Researcher: The target is the ribosome-associated translation inhibitor RaiA from Ignavibacteriota, possibly just one domain of it.

Target sequence: MIINVTARHFKAWPELHELVVDAANGFLKYNESITRTDIVLSEENDKFIEFTVHVNSHTFHGEATGADFDKALHGASDKIVAQLRKLKEKMTNHKGKDVPEFLG

Starting nanobody, numbered sequentially along the chain: QVQLVESGGALVQPGGSLRLSCAASGFITGVKAMRWYRQAPGKEREWVAGMVVSTGKPSYEDSVKGRFTISRDDARNTVYLQMNSLKPEDTAVYYCNVFSRESYWGQGTQVTVSS

This is the structural model for those sequences.
Amino acid sequence: MIINVTARHFKAWPELHELVVDAANGFLKYNESITRTDIVLSEENDKFIEFTVHVNSHTFHGEATGADFDKALHGASDKIVAQLRKLKEKMTNHKGKDVPEFLG
Amino acid sequence: QVQLVESGGALVQPGGSLRLSCAASGFITGVKAMRWYRQAPGKEREWVAGMVVSTGKPSYEDSVKGRFTISRDDARNTVYLQMNSLKPEDTAVYYCNVFSRESYWGQGTQVTVSS
């Protein structure tokens, strides 16, 4: 998986960078077909994190703000995980190999 | 509730060494990161050192690289900051931080580096 991190108008310290990369790698537990995750960080007012996760023909977005990046990370990650879980349920329930049964 | 308690802050001469300790008063599950911050007089609190638990990899702010070492003792539920070659600009209150589902902060311990 390709991971791209963009910190808007500030320099993300090393631990913050590693922490968000680690969160993105953690998404693979829910879908091994993730090809890219783009991460945007901002701190103009509140701390902000946005994930854009690319899975084959799907793109999932999850973003959050918080008083610190820990809260923003928790909120944004939960939104991505919820979407990935829903996709996994669909694929498991249909038991398709390359194309789901009722989709193919 | 879990509380963090820092200790080891002292007055030392330039070039000296200190070891800070941070003990948790309870059990914390799902720890993702452990950090040390500091706040100098008249400045904002700043990140100094951190460790992401999943990788175990430490990282440091540029001005402390090679002088400070973050470590942990899981058996004692304790985080350390070994500080060597201390400089007057290291004078600050040092805070421990642990991130799991939420962020836990200690009260801070004063480090003063002065002749």
């Amino acid at each position: 998986m390709i991971i791209n991190v963009t910190a808007r108008h500030f320099k993300a310290w090393p631990e913050l960078h590693e922490l968000v990369v680690d969160a993105a790698n953690g998404f693979l537990k829910y879908n091994e077909s993730i090809t890219r995750t783009d991460i945007v960080l901002s701190e103009e007012n509140d701390k902000f994190i946005e994930f854009t996760v690319h899975v084959n023909s799907h793109t999932f977005h999850g973003e959050a703000t918080g008083a610190d990046f820990d809260k923003a990370l928790h909120g944004a990650s939960d939104k991505i995980v919820a979407q990935l879980r829903k996709l996994k349920e669909k694929m498991t329930n249909h038991k398709g190999k390359d194309v789901p049964e009722f989709l193919g | 509730q879990v509380q963090l308690v820092e200790s080891g802050g002292a007055l030392v001469q330039p070039g000296g060494s200190l070891r800070l300790s941070c003990a948790a008063s309870g059990f914390i599950t799902g720890v993702k990161a452990m950090r040390w911050y500091r706040q100098a007089p008249g400045k904002e609190r700043e990140w100094v050192a951190g460790m992401v638990v999943s990788t175990g990899k430490p990282s440091y702010e540029d001005s402390v690289k090679g002088r400070f070492t973050i470590s942990r003792d899981d058996a004692r539920n304790t985080v350390y900051l070994q500080m060597n070659s201390l400089k007057p600009e290291d004078t600050a209150v040092y805070y421990c931080n642990v991130f799991s589902r939420e962020s836990y902060w200690g009260q801070g311990t004063q480090v003063t580096v002065s002749s």

Modeller: All the structures and binding effects here come from computation rather than measurement.

Researcher: Hypothetically, would p.Arg101Lys make this nanobody worse at binding the target, or better?

Modeller: Neither, by the prediction. Arg101 in CDR3 has no steady contact with the target, while lysine rests against the target's His74. The swap keeps a long, positive side chain, and the added contact brings no clear benefit. The starting design remains the baseline.

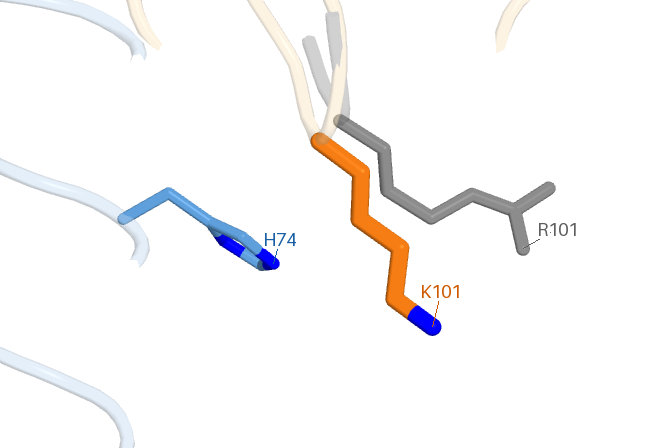
The p.Arg101Lys mutation beside the target's His74, with the old side chain gray, the new one orange and target residues blue. Throughout, dashed lines are the polar contacts of just the one model drawn; a bond that most other predictions lack is treated as absent in the text.

Researcher: Rate p.Phe99His: helps, hurts, or neutral?

Modeller: It is predicted to hurt. Phe99 in CDR3 lies against the target's Leu19 and Asp70, and with histidine there is no reliable model of the complex. A more polar ring may be a poor neighbour for the leucine.

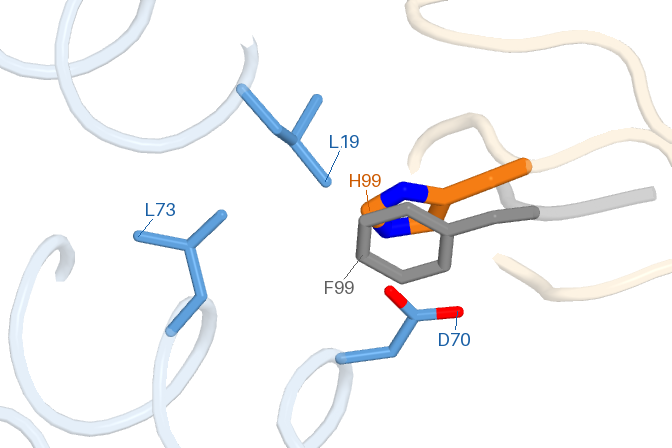
Close-up of p.Phe99His with the target's Leu19, Asp70 and Leu73.

Researcher: Is the p.Ala33Leu mutant going to bind the target worse?

Modeller: Yes, far worse in the prediction. Ala33 in CDR1 only grazes the target's Glu15 and Leu19, and the leucine mutant cannot be placed with confidence. There is probably too little room for a larger side chain against that helix.

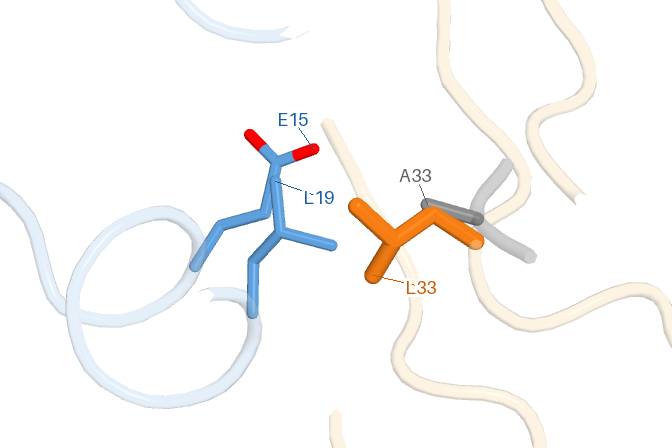
Close-up of p.Ala33Leu with the target's Glu15 and Leu19.

Researcher: Would p.Ser54His/p.Phe99Tyr make binding worse or better?

Modeller: Better, as computed, and this becomes the baseline. In CDR2, His54 keeps the hydrogen bond that serine makes to the target's Asp22 and also presses against that residue. Tyr99 keeps phenylalanine's contacts with the target's Leu19 and Asp70 and adds a hydrogen bond to the Asp70 backbone. Either could contribute, but they arrive together, so neither can take the credit.

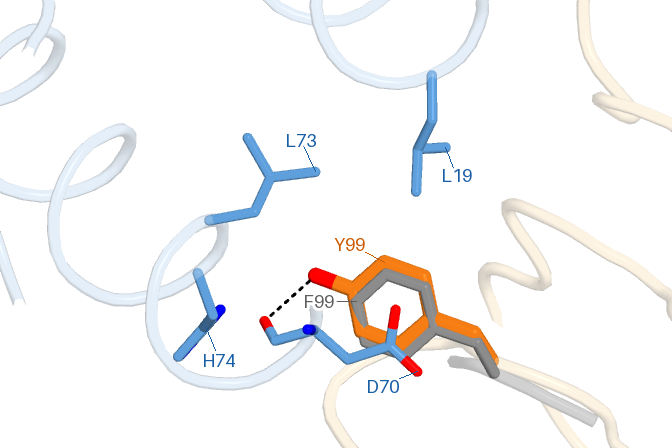
Close-up of p.Phe99Tyr with the target's Leu19, Asp70, Leu73 and His74.

Researcher: Does p.Lys57Tyr help, hurt, or make no difference?

Modeller: The prediction says it hurts. In the baseline, Lys57 in CDR2 lies along the target's Glu18 and forms a salt bridge with it. Tyrosine hardly reaches that glutamate and has no positive charge to offer, which likely explains the loss.

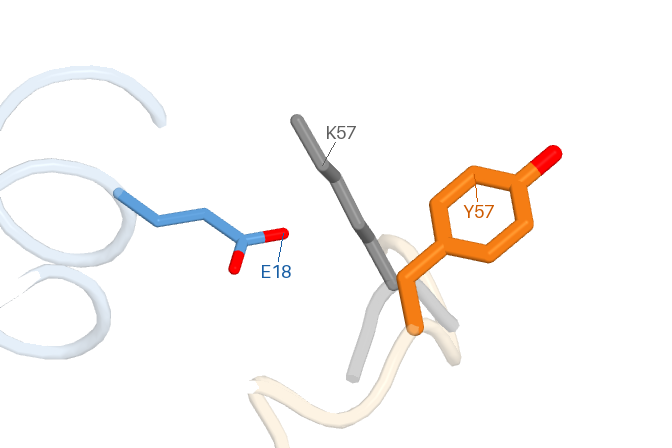
Close-up of p.Lys57Tyr with the target's Glu18.

Researcher: Will p.Lys32Arg bind worse?

Modeller: No, it is expected to bind about equally, so the baseline stands. Lys32 in CDR1 brushes the target's Leu19 and His74, and arginine brushes Leu19, Ala23 and Leu73. The binder's Arg101 also loses a contact it has in the baseline with the target's His74. Either long, positive residue seems acceptable at 32.

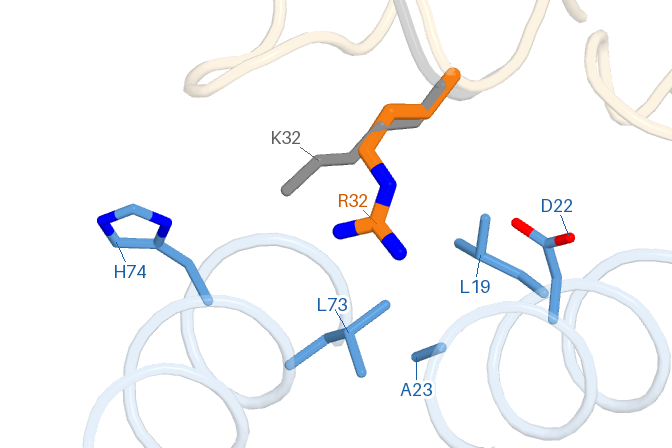
Close-up of p.Lys32Arg with target residues including Leu19, Ala23, Leu73 and His74.

Researcher: Would p.Val52Leu leave the nanobody worse off or better?

Modeller: Worse, in the model. Val52 in CDR2 sits against the target's Glu18, Leu19 and Asp22. Leucine keeps those contacts and reaches Glu15 too, so lost contact isn't the explanation. The compact valine may simply fit this helix face better.

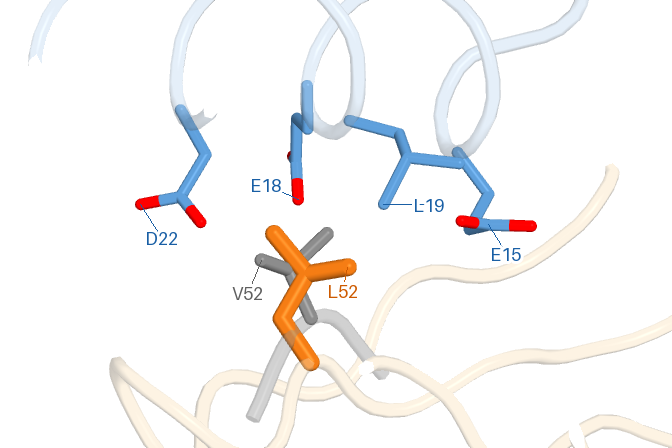
Close-up of p.Val52Leu with the target's Glu15, Glu18, Leu19 and Asp22.

Researcher: How do you rate p.Ser103Arg?

Modeller: It hurts predicted binding. Ser103 in CDR3 hydrogen-bonds to the target's Asp70. Arginine instead forms salt bridges with Asp68 and Asp70, and the binder's framework Trp47 gains a hydrogen bond to the target's Glu15. Those attractive contacts don't explain the result. Perhaps a long, flexible side chain is a poor substitute for a short hydroxyl here.

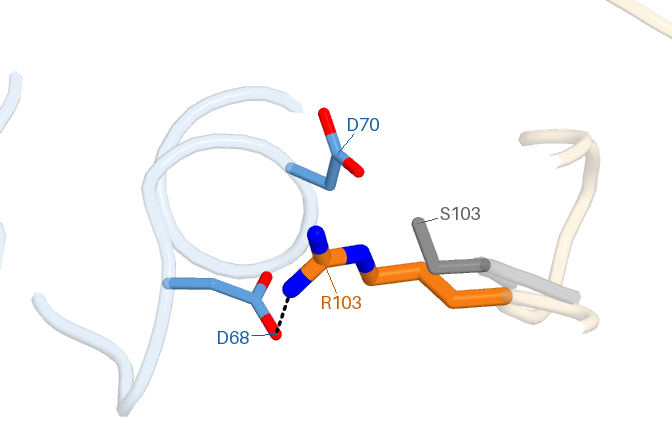
Close-up of p.Ser103Arg with the target's Asp68 and Asp70.

Researcher: Is p.Tyr99Glu going to bind worse?

Modeller: Yes, the predicted drop is large. Tyr99 contacts the target's Leu19 and Asp70, whereas glutamate yields no convincing bound arrangement. A negative charge between a leucine and an aspartate would plausibly be both poorly solvated and repelled.

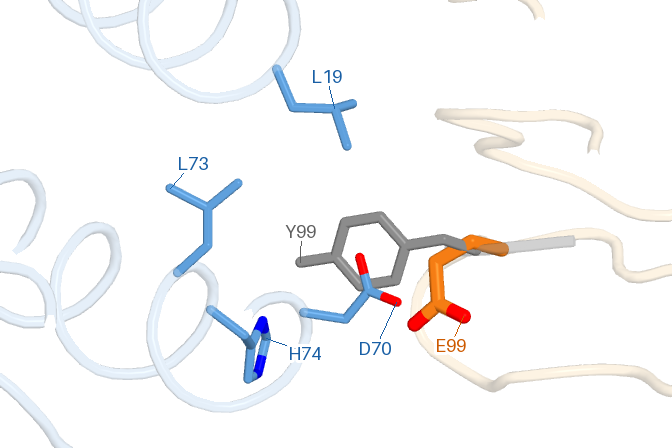
Close-up of p.Tyr99Glu with the target's Leu19, Asp70, Leu73 and His74.

Researcher: Hypothetically, is p.Lys32Val worse or better?

Modeller: Far worse, as modelled. Lys32 makes only glancing contact with the target's Leu19 and His74, yet with valine the complex becomes uncertain. Such light contacts hardly explain that. Since arginine is tolerated, length or positive charge may matter, or valine may disturb the shape of CDR1.

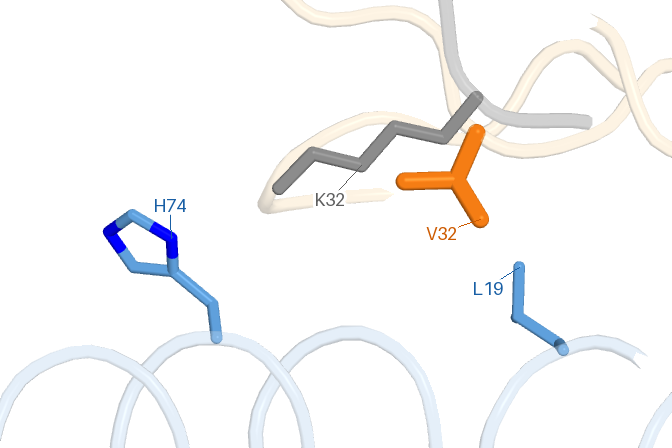
The p.Lys32Val mutant laid onto the baseline's pose, with the target's Leu19 and His74.

Researcher: Rate p.Ser103Ala: helps, hurts, or neutral?

Modeller: It is computed to hurt. Alanine lacks the hydroxyl that Ser103 offers to the target's Asp70, and makes no lasting contact in its place. This suggests that being small isn't enough and the hydrogen bond matters.

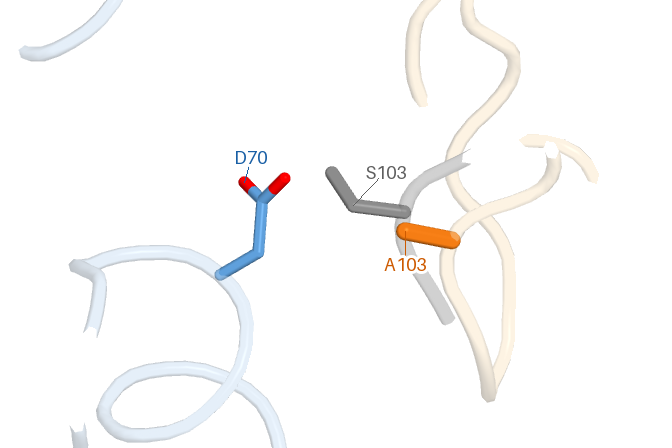
Close-up of p.Ser103Ala with the target's Asp70.

Researcher: Will the p.Tyr99Trp mutant bind worse?

Modeller: Yes, worse by prediction. Tryptophan still meets the target's Leu19 and Asp70 and extends to Leu73, but lacks tyrosine's hydrogen bond to the Asp70 backbone. The binder's Trp47 gains a hydrogen bond to the target's Glu15, while its Arg101 comes off the target's His74. The bulkier ring may crowd CDR3.

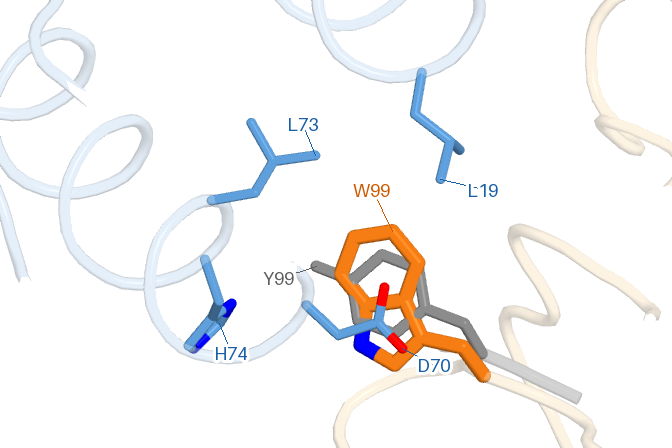
Close-up of p.Tyr99Trp with the target's Leu19, Asp70, Leu73 and His74.

Researcher: Would p.Gly50Arg/p.Val52Asn make binding worse or better?

Modeller: The prediction is much worse. In CDR2, Gly50 just skims the target's Glu15, and Val52 rests on Glu18, Leu19 and Asp22. The double mutant has no trustworthy placement. Arginine may lack room, or asparagine may be too polar beside Leu19, but their effects can't be separated.

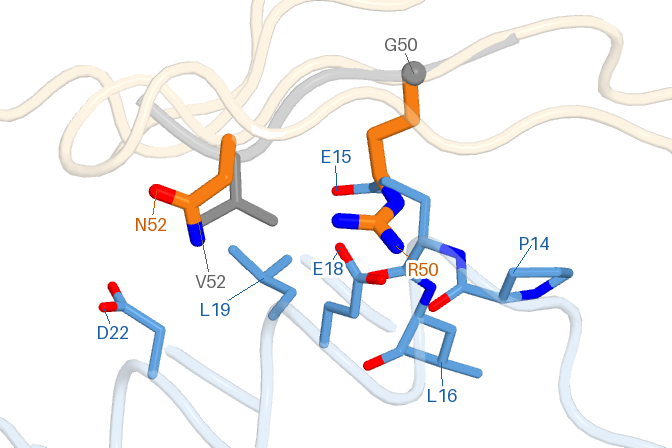
The p.Gly50Arg/p.Val52Asn mutant laid onto the baseline's pose, with target residues including Glu15, Glu18, Leu19 and Asp22.

Researcher: Does p.Ser103Thr help, hurt, or change nothing?

Modeller: It helps predicted binding and becomes the baseline. Threonine keeps serine's hydrogen bond to the target's Asp70. Elsewhere, the binder's Thr55 gains a hydrogen bond to the target's Glu18, while Lys57 loses its packing and salt bridge there, and Arg101 leaves the target's His74. That mixed exchange doesn't clearly explain the gain, though threonine's branching may hold the hydroxyl more steadily.

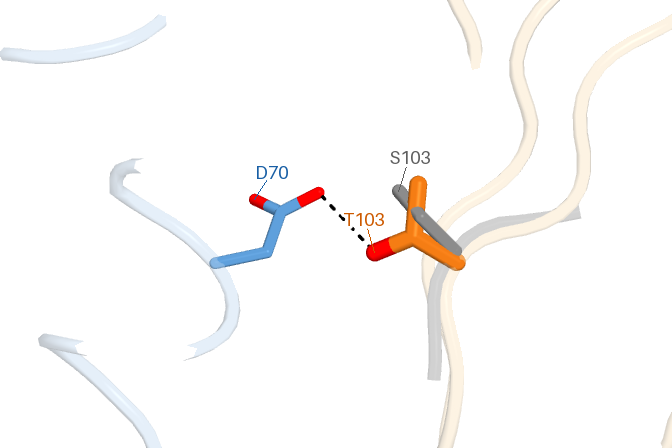
Close-up of p.Ser103Thr with the target's Asp70.

Researcher: Is p.Tyr99Gly going to bind worse?

Modeller: No, it is predicted to bind better, and it is carried forward as the baseline. Tyrosine's packing against the target's Leu19 and Asp70 gives way to a faint touch on Asp70. However, the binder's Arg101 returns to the target's His74, and Thr103 now packs against and hydrogen-bonds to the target's Asp68. Removing the ring may let CDR3 settle so that these neighbours fit better.

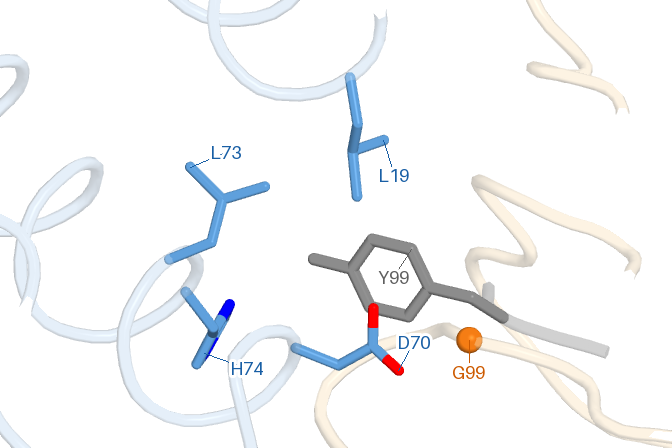
Close-up of p.Tyr99Gly with the target's Leu19, Asp70, Leu73 and His74.

Researcher: Would p.Gly99Asp be worse or better?

Modeller: Far worse, as computed. Gly99 lies just within reach of the target's Asp70, and aspartate leaves no dependable model of the complex. As with glutamate, repulsion between acidic side chains is a likely cause.

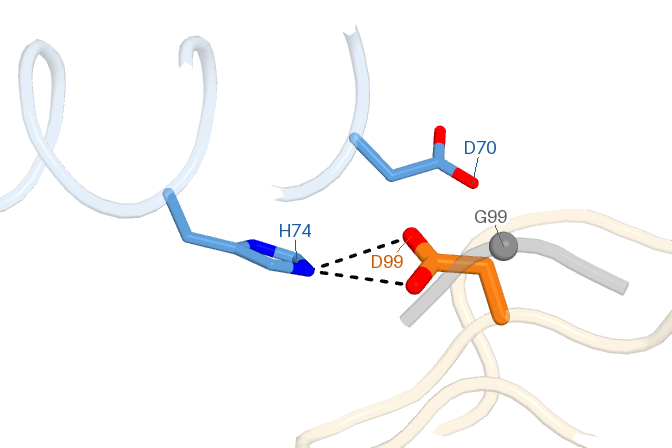
Close-up of p.Gly99Asp with the target's Asp70 and His74.

Researcher: And your rating for p.Thr103Leu?

Modeller: It hurts badly in the prediction. Thr103 hydrogen-bonds to the target's Asp68 and Asp70, with a backbone hydrogen bond to Asp68 as well. Leucine touches both but bonds to neither. Together with arginine and alanine, it points to a preference for a small hydroxyl side chain.

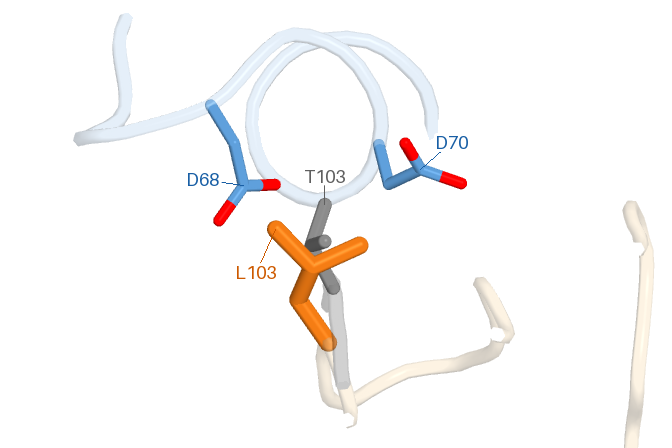
Close-up of p.Thr103Leu with the target's Asp68 and Asp70.

Researcher: Will p.Gly99Lys bind worse?

Modeller: Yes, it is expected to be far worse. Lysine fills the space glycine leaves, contacting the target's Leu19 and Asp70, but forms no salt bridge. The binder's Arg101 loses the target's His74, and Thr103 loses packing and a hydrogen bond with the target's Asp68. This spot seems to tolerate neither charge, and refilling it may displace the loop.

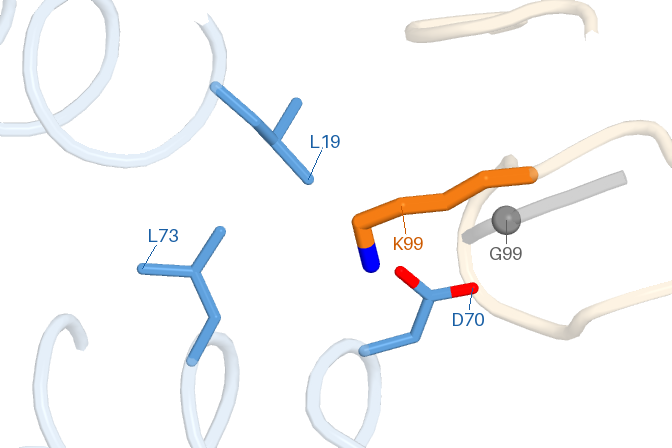
Close-up of p.Gly99Lys with the target's Leu19, Asp70 and Leu73.

Researcher: Hypothetically, would p.Arg35Gln make binding worse or better?

Modeller: Much worse, by prediction. Arg35 in CDR1 lies against the target's Glu15 and forms salt bridges to both Glu15 and Asp70. With glutamine, no confident complex emerges. Being shorter and neutral, it presumably cannot tie those acidic residues together.

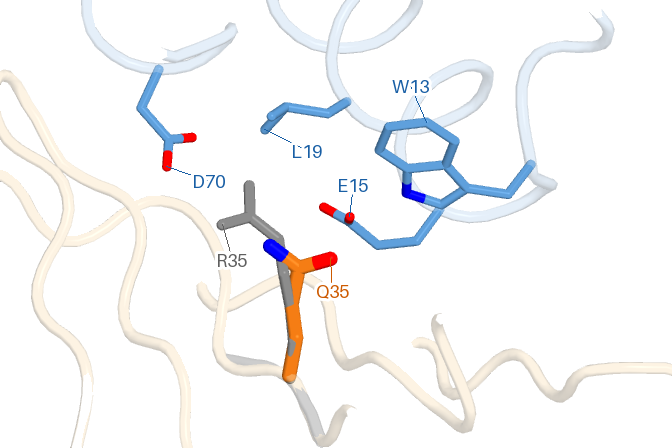
The p.Arg35Gln mutant laid onto the baseline's pose, with the target's Trp13, Glu15, Leu19 and Asp70.

Researcher: Which design comes out best overall?

Modeller: The one carrying p.Ser54His/p.Phe99Gly/p.Ser103Thr relative to the start. It is predicted to bind far better than the starting nanobody, with a confidently modelled interface.

Its sequence is: QVQLVESGGALVQPGGSLRLSCAASGFITGVKAMRWYRQAPGKEREWVAGMVVHTGKPSYEDSVKGRFTISRDDARNTVYLQMNSLKPEDTAVYYCNVGSRETYWGQGTQVTVSS

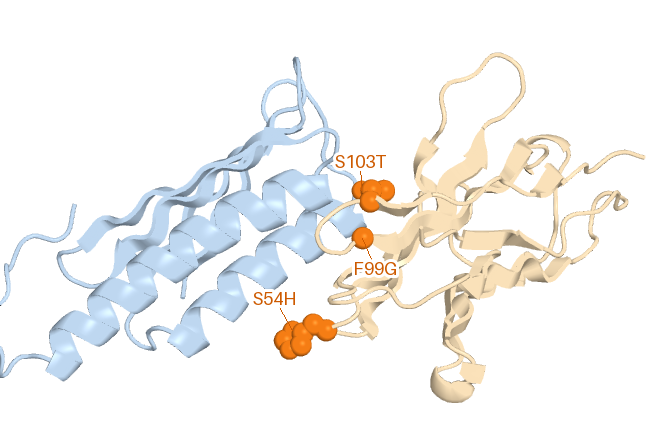
The whole final complex, with the target pale blue, the binder pale orange and side chains that differ from the start as orange spheres.

Researcher: So what does this target want from a binder?

Modeller: The predictions favor precise polar partners for an acidic, mostly helical surface. The strongest cases are the binder's Arg35, bridging the target's Glu15 and Asp70, and a small hydroxyl at binder position 103, preferably threonine, for the target's Asp68 and Asp70.

Along the target's helix, they favor compact Val52 against Glu18, Leu19 and Asp22, with His54 bonding to Asp22, though histidine's own benefit is never isolated. Lys57 is preferred to tyrosine beside the target's Glu18. The binder's Trp47, on the target's Trp13, Pro14 and Glu15, and its Ser59, bonding to the Glu15 backbone, also take part but are never varied.

Binder positions 32 and 101 accept lysine or arginine, 33 prefers alanine to leucine, and 99 does best as glycine. The predictions argue against charge, histidine or tryptophan at 99, valine at 32, extra bulk at 52, and losing the charge at 35 or the hydroxyl at 103. A side chain that touches more of this target often fares worse, so its effect on its neighbours deserves as much attention as its own contacts.